# Minibinder design against THO complex subunit 3

The target was THO complex subunit 3 from Hypocreales, possibly a single domain of it.

Target sequence: MPLSSHQQSMQTNQVAFCFSGTKIFLTTSEGRIRILSYPDFRPLLTQPQGGQDHEFMLSGHTSSCLTVEMQPTARYLATGGSDSIIALWDTSDWVCQRTLTRMTGPVRSISFTFDGSYIVGGSDEGNGLEVSHVETGEHVHTFKTAGSSPVVAWAPTRYCLAYSDLGILRIVGVDVDRK

Starting binder sequence: GSFVESMEDFLDFIEEGDALVLVVNAKDLGDDDDDDDFKFKLKADDDDDDDDDIVKEAAELIKEFFKANKQLAKFMAKQAKRNGYVRIEVIPPR

Modelled complex:
């Protein structure tokens, strides 16, 4: 069942697909994440007692959810919010398995390494990029930044990181001797 | 070529030394109506062959990132519109 018969709107900040293209994830300004089937846009529903279903949403962020990213190995969906939290949701049951809490500003972007083992978030506030191991939650490294670093991206094929820092693009881990 | 095979090796290769500085003029970034690949021109003031090789590798890597990450491509386009160019710093391992 939809949320209401005449109003189903929430403000959406970002949209992402699962890798098979059969699901779409919508982050919302209130902090929840919608899960819809694609291409028919049917919401995932709960099965409450009494026979009526309500839209199931990922609930955990205490403020706007700004970004969403699928782990390459498809075990976790990562979401990042204005609450400075990265949440990792298990795609098999949608339980929040882990939160990453070292960031101090809004999570504007998220990137997994190509093998899904490590994760980093970008923020327009703070002075560091915090790299964590996905399965354990352990902090691995802090890249010092001069300021706003809202965009982060791991390379799709290797351990190489691109990030913004005050309007400069930095790329770390380049191996220039290639054969 | 040599690839970094683990996060531990990657962290061992991180350096804070001098960076290769690339300035990409806005006109050298691709339009949305062009083909799927960004057209990307890198100009260096030096005429050294070693600088040419590292610039070519950096260009290929940047294209790889743009293809894989639309947020990064949008960031670059935004900087190019604001400034007429984008500054890129590539930090090679030691």
């Amino acid at each position: 069942m939809p949320l209401s018969s005449h109003q189903q709107s929430m403000q959406t900040n970002q949209v992402a697909f699962c890798f098979s293209g059969t699901k779409i994830f919508l982050t919302t300004s209130e902090g929840r994440i919608r899960i819809l089937s694609y291409p028919d846009f049917r919401p995932l529903l709960t099965q409450p007692q009494g026979g009526q279903d309500h839209e199931f949403m990922l609930s955990g962020h205490t403020s706007s959810c700004l970004t969403v990213e699928m782990q390459p190995t498809a075990r976790y969906l990562a979401t990042g919010g204005s609450d400075s939290i990265i949440a990792l949701w298990d795609t098999s049951d949608w339980v929040c398995q882990r939160t990453l809490t070292r960031m101090t500003g809004p999570v504007r972007s998220i990137s997994f390494t190509f093998d899904g083992s490590y994760i980093v978030g970008g923020s327009d506030e703070g002075n560091g990029l915090e790299v964590s191991h996905v399965e354990t939650g352990e902090h691995v490294h802090t890249f010092k930044t001069a300021g706003s670093s809202p965009v982060v991206a791991w390379a799709p094929t290797r351990y190489c990181l691109a990030y913004s820092d005050l309007g400069i693009l930095r790329i770390v881990g380049v191996d220039v001797d290639r054969k | 070529g040599s690839f970094v095979e683990s996060m531990e090796d990657f962290l061992d290769f991180i350096e804070e030394g001098d960076a290769l500085v690339l300035v990409v003029n806005a006109k050298d970034l691709g339009d949305d109506d062009d083909d799927d690949d960004f057209k990307f021109k890198l100009k260096a003031d030096d005429d050294d062959d070693d600088d040419d090789d590292i610039v070519k590798e950096a260009a290929e890597l940047i294209k790889e990132f743009f293809k894989a990450n639309k947020q990064l491509a949008k960031f670059m386009a935004k900087q190019a519109k604001r400034n007429g160019y984008v500054r890129i710093e590539v930090i090679p391992p030691r």

None of these binders was made or assayed, so all structures and binding effects are predictions.

## 1. F10I, F65W

F10I and F65W were predicted to weaken binding relative to the reference, the best design so far, which a step replaced only by scoring above it. In binder helix 1, I10 kept most of phenylalanine's contacts but lost target G173. In helix 2, W65 added hydrogen bonds to the target backbone at A153 and W154, yet the extra contacts brought no net benefit.

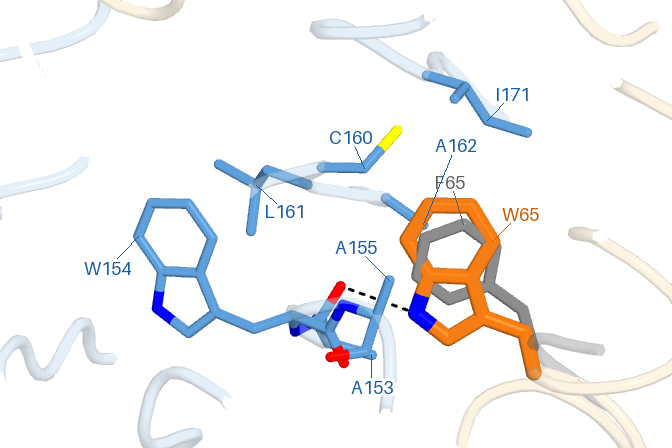
F65W near target A153, W154 and C160, with the old side chain gray, the new one orange and target residues blue. Only one of the repeated predictions is pictured each time, with dashes for its possible hydrogen bonds; the description keeps to bonds found in a majority of the models.

## 2. E5M, L11M, E57Y, E89L

With E5M, L11M, E57Y and E89L, the design scored far below the reference. The model could not place it reliably, leaving the new contacts unknown. E89, in binder strand 2, had formed a salt bridge with target R170. Leucine cannot do that, which may have contributed.

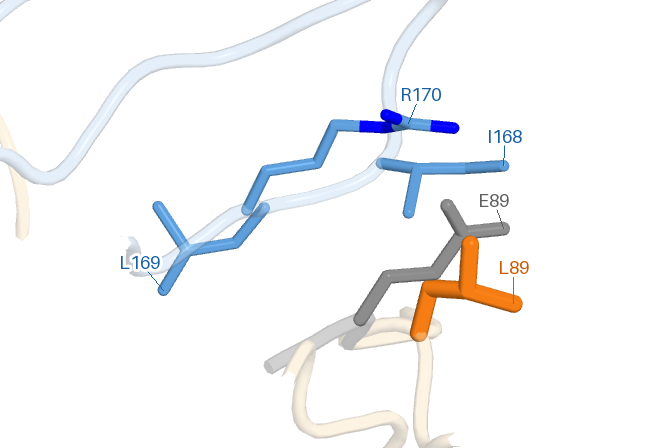
E89L beside target I168, L169 and R170.

## 3. S6F, E89W

S6F and E89W made the design far less likely to bind, by the model. Again no dependable pose emerged. Binder loop residue S6 had only grazed target Y159, so suspicion fell on position 89, where a second hydrophobic side chain had removed the partner of target R170.

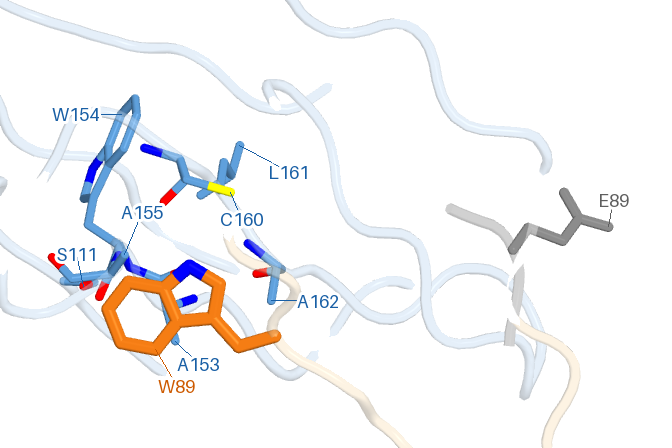
E89W laid onto the earlier design's pose, near target A153, W154 and C160.

## 4. S6L, L11P, L72Y, E89D

The modelled interaction got weaker with S6L, L11P, L72Y and E89D. The binder shifted, although D89 preserved the salt bridge and its Y72 hydrogen-bonded to the backbone of target S164. P11 lost leucine's contact with target H141, and binder M7 left target Y118 and W154. Proline may have disturbed helix 1.

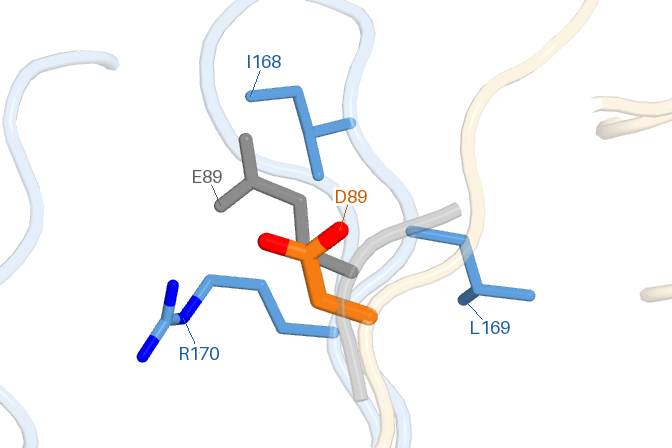
E89D beside target I168, L169 and R170.

## 5. V4A, F10L

V4A and F10L left predicted binding about unchanged. L10 still lay against target F143, W154 and V172 but no longer reached Y159 or G173. Binder loop residue A4 made backbone hydrogen bonds to those very residues, possibly compensating.

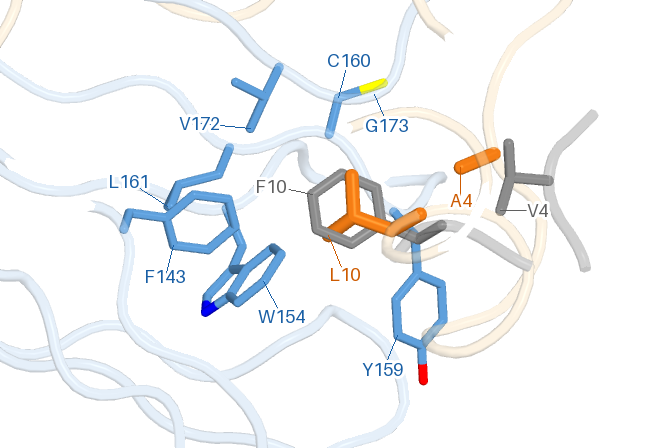
F10L and V4A near target F143, W154, Y159 and G173.

## 6. L61M, R87F

The design with L61M and R87F scored about level with the reference. In binder helix 2, M61 kept target C160 and traded V174 for R158. F87 retained arginine's packing on target I168 and its backbone hydrogen bond to L169, suggesting that this strand position did not need a charge.

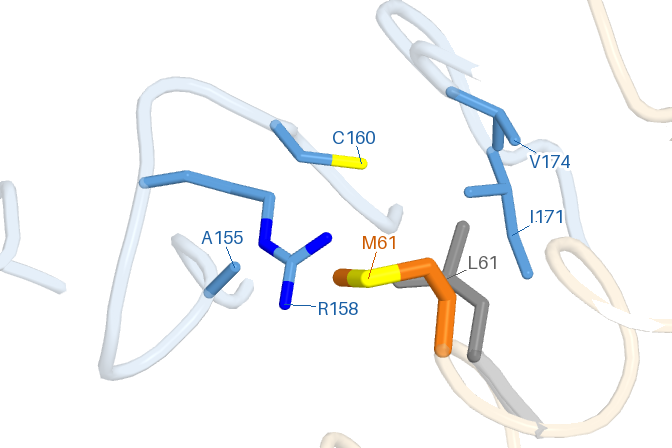
L61M near target R158, C160 and V174.

## 7. I54V, E57Q, L72V, F75L

Together, I54V, E57Q, L72V and F75L were predicted to weaken binding. Binder positions 54 and 57 stayed on target V176, but in helix 3 both V72 and L75 lost target V151, and L75 also left S164 and G167. The smaller side chains probably covered this patch less well.

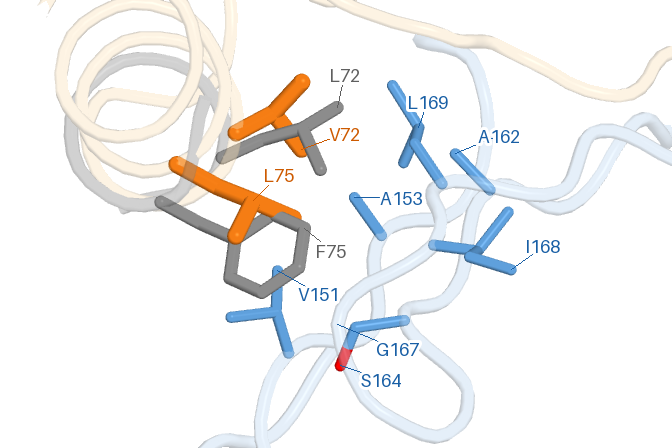
F75L and L72V near target V151, S164 and L169.

## 8. E5V, L61M, E64M, F75N

By the model, E5V, L61M, E64M and F75N made binding less likely. Binder V5 remained peripheral, and L61M had been tolerated in step 6. The likelier costs were M64, which lost glutamate's hydrogen bond to target T157, and the small, polar N75, which touched only target V151.

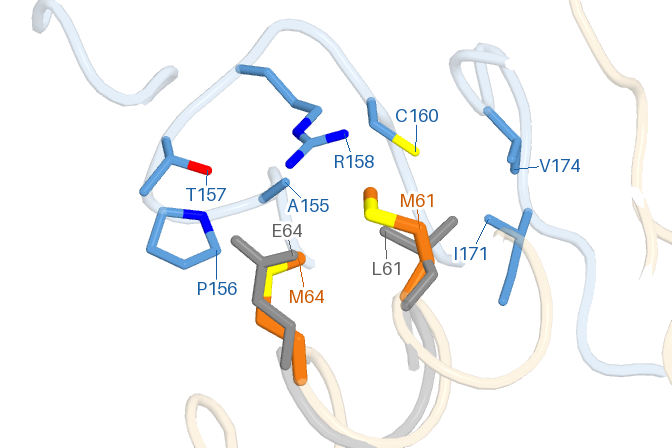
L61M and E64M near target P156, T157, R158 and C160.

## 9. V4P, F10Y

V4P and F10Y were predicted to strengthen binding, and both entered the reference. Y10 kept a ring against target W154 and Y159, exchanged F143 for C160, and hydrogen-bonded to the target backbone at L161 and V172. Tyrosine can satisfy backbone groups beside a hydrophobic patch. P4 only brushed target Y159, though proline might have stiffened the binder's loop.

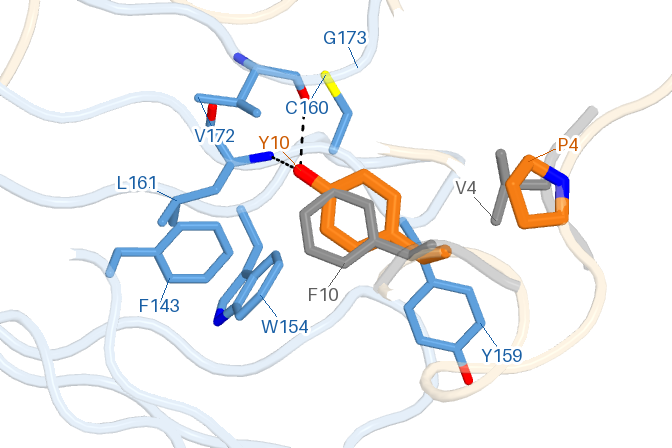
F10Y and V4P near target W154, Y159, L161 and V172.

## 10. L61I, F65I, E89T, P93L

The design carrying L61I, F65I, E89T and P93L scored above the reference and replaced it. In binder helix 2, I61 gained target A155 and C160, while I65 settled for a smaller footprint on A155 and A162. T89 swapped the salt bridge with target R170 for a hydrogen bond, suggesting that polarity without charge could suffice. Near the binder's end, L93 added a backbone hydrogen bond to target V174, which proline, lacking an amide hydrogen, could not have donated. No single replacement could be credited.

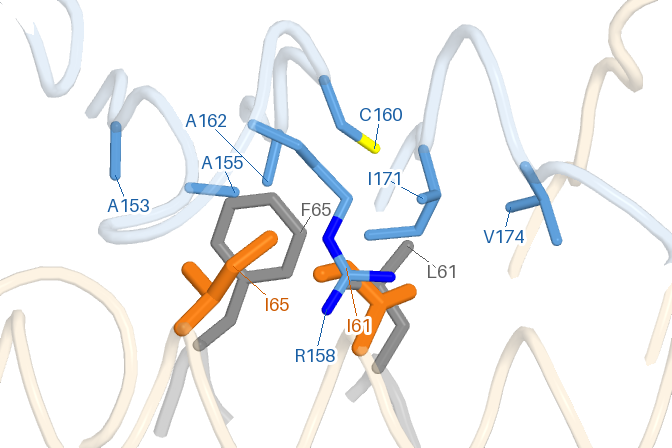
F65I and L61I near target A155, R158, C160 and A162.

## 11. Y10F, I88V

Y10F and I88V made little difference to the modelled interaction and were not kept. F10 lost the hydrogen bonds to target L161 and V172 but regained F143, while V88 stayed on target L169. This cast doubt on the hydroxyl as the explanation for step 9.

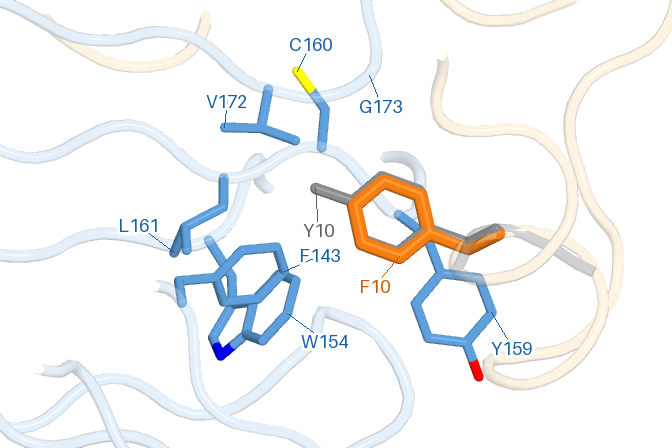
Y10F near target F143, W154, L161 and V172.

## 12. Q71K, V86L

With Q71K and V86L, the design was about as likely to bind as the reference, by the model. In binder helix 3, K71 reproduced glutamine's packing on target V151 and hydrogen bond to the R108 backbone. L86, in strand 2, made fuller contact with target L169, but binder L72 lost it.

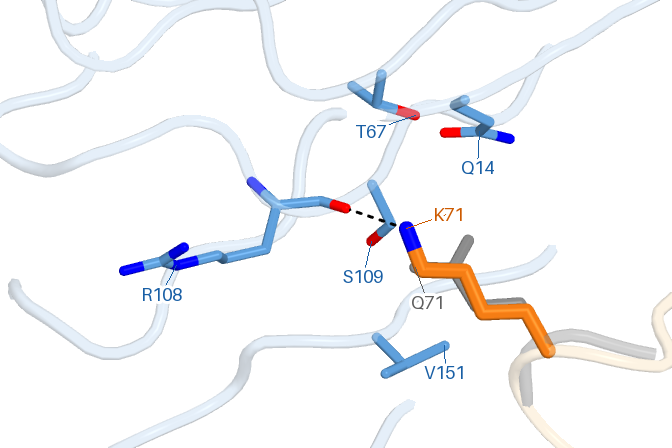
Q71K near target R108, S109 and V151.

## 13. L72M, M76N

L72M and M76N scored much the same as the reference. The flexible M72 kept target V151 and A162, left L169 and spread onto V152, A153 and Y163. N76 touched target L169 as methionine had. These helix 3 positions appeared to allow some variation.

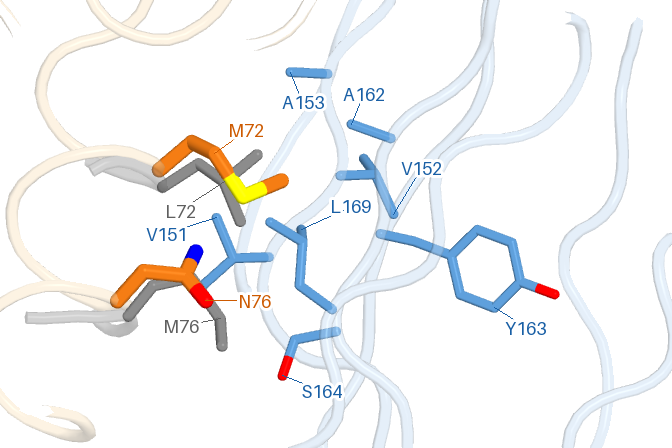
L72M and M76N near target V151, A162 and L169.

## 14. F3Q, E57F, I65L, V90W

The modelled interaction got much weaker with F3Q, E57F, I65L and V90W. The pose moved, and L65 traded target A155 for A153. W90, in binder strand 2, had no stable contact where valine had rested on target V174, and binder I54 and A58 lost target V176 and V174 respectively. Tryptophan may have been too bulky there.

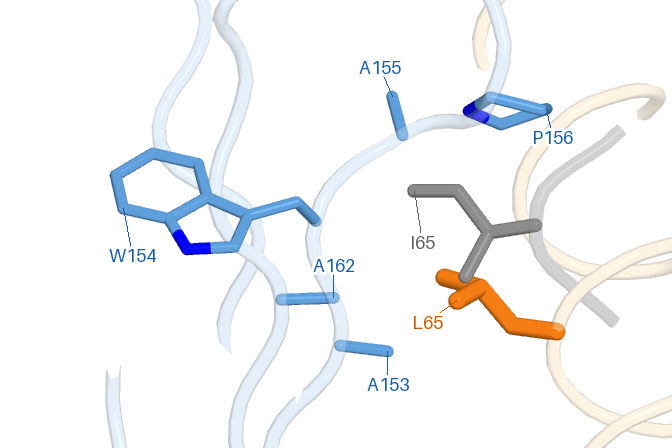
I65L near target A153, A155 and A162.

## 15. F3M, M7D, Y10K, V90K

F3M, M7D, Y10K and V90K were predicted to weaken binding severely. Binder positions 3, 7 and 10 all lost stable contact, and K90 left target V174. M7 and Y10 had covered the aromatic patch around target W154 and Y159, where burying charges would probably be costly.

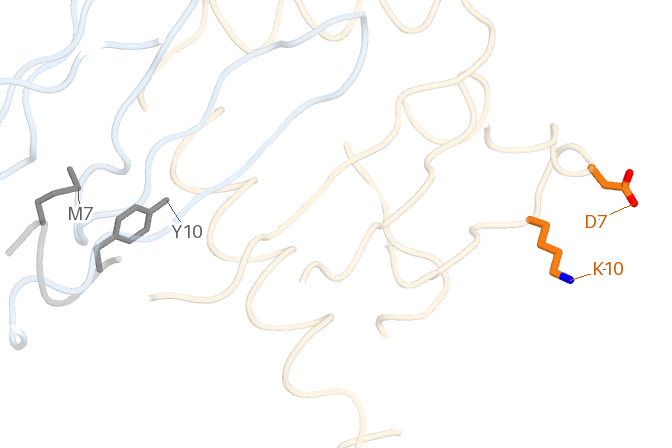
Y10K and M7D, with the old binder laid onto the new pose.

## 16. L11F, I91F

The pair L11F and I91F scored far below the reference. F91 kept isoleucine's contacts along the target strand. F11 reached beyond target H141 and F143 to residues including Y118 and W154, while binder M7 and Y10 lost W154. The larger ring may have displaced its helix 1 neighbours.

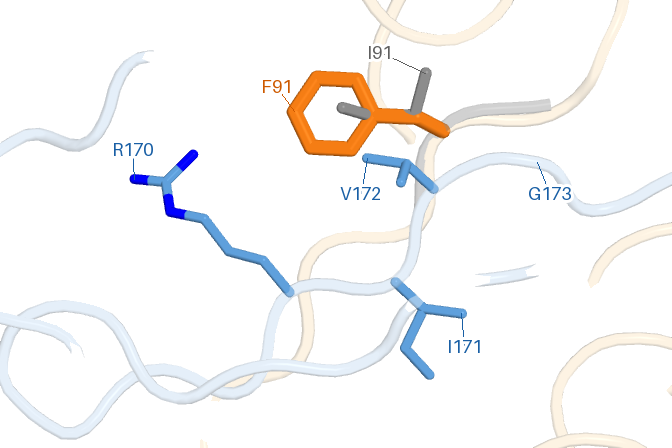
I91F beside target I171, V172 and G173.

## 17. P4R, E64D

P4R and E64D made binding far less likely, by the model. Binder R4 found no lasting partner. D64 stayed on target P156 but lost glutamate's hydrogen bond to T157 and salt bridge with R158, plausibly because aspartate is shorter. Binder Y10 also lost target W154 and C160.

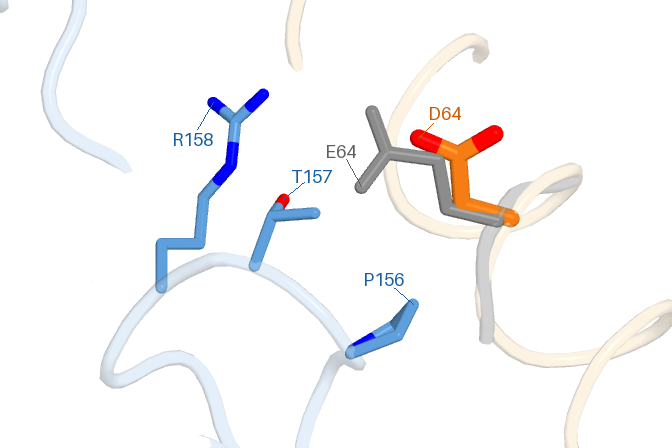
E64D beside target P156, T157 and R158.

## What the predictions favored

The best design came from step 10 and carried V4P, F10Y, L61I, F65I, E89T and P93L. It scored far above the start, with a confidently modelled interface.

Final binder sequence: GSFPESMEDYLDFIEEGDALVLVVNAKDLGDDDDDDDFKFKLKADDDDDDDDDIVKEAAEIIKEIFKANKQLAKFMAKQAKRNGYVRITVIPLR

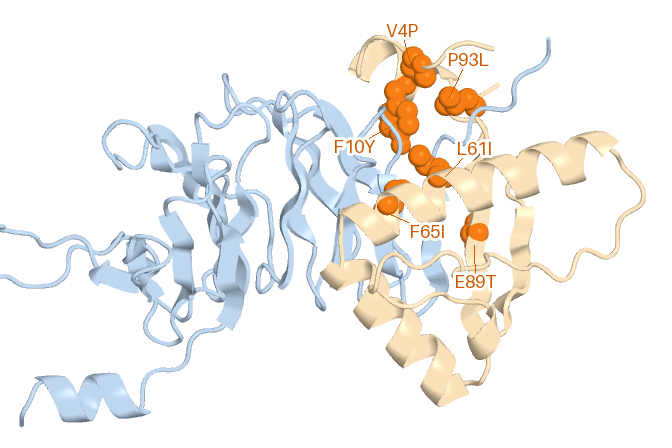
The final complex, with the target pale blue, the binder pale orange and side chains that differ from the start as orange spheres.

Most replacements were made in groups, so preferences at single positions remained inferences. The predictions favored a binder strand, residues 87 to 93, paired by backbone hydrogen bonds with target L169 to V174. Along it, they preferred a polar partner for target R170 at position 89, threonine or glutamate, with compact V90 and I91.

On the target's aromatic patch of Y118, F143, W154 and Y159, they favored binder M7, tyrosine or phenylalanine at 10, and L11. In helix 2, isoleucines at 61 and 65 suited the surface around target A155, C160 and A162, while E64 reached target T157 and R158. In helix 3, leucine or methionine at 72 and a ring at 75 covered target V151.

Designs with weaker predicted binding pointed to what to avoid: charges at binder positions 7 and 10, proline at 11, hydrophobic residues at 89, large rings at 11, 65, 90 or 91, smaller side chains at 75, and loss of glutamate at 64.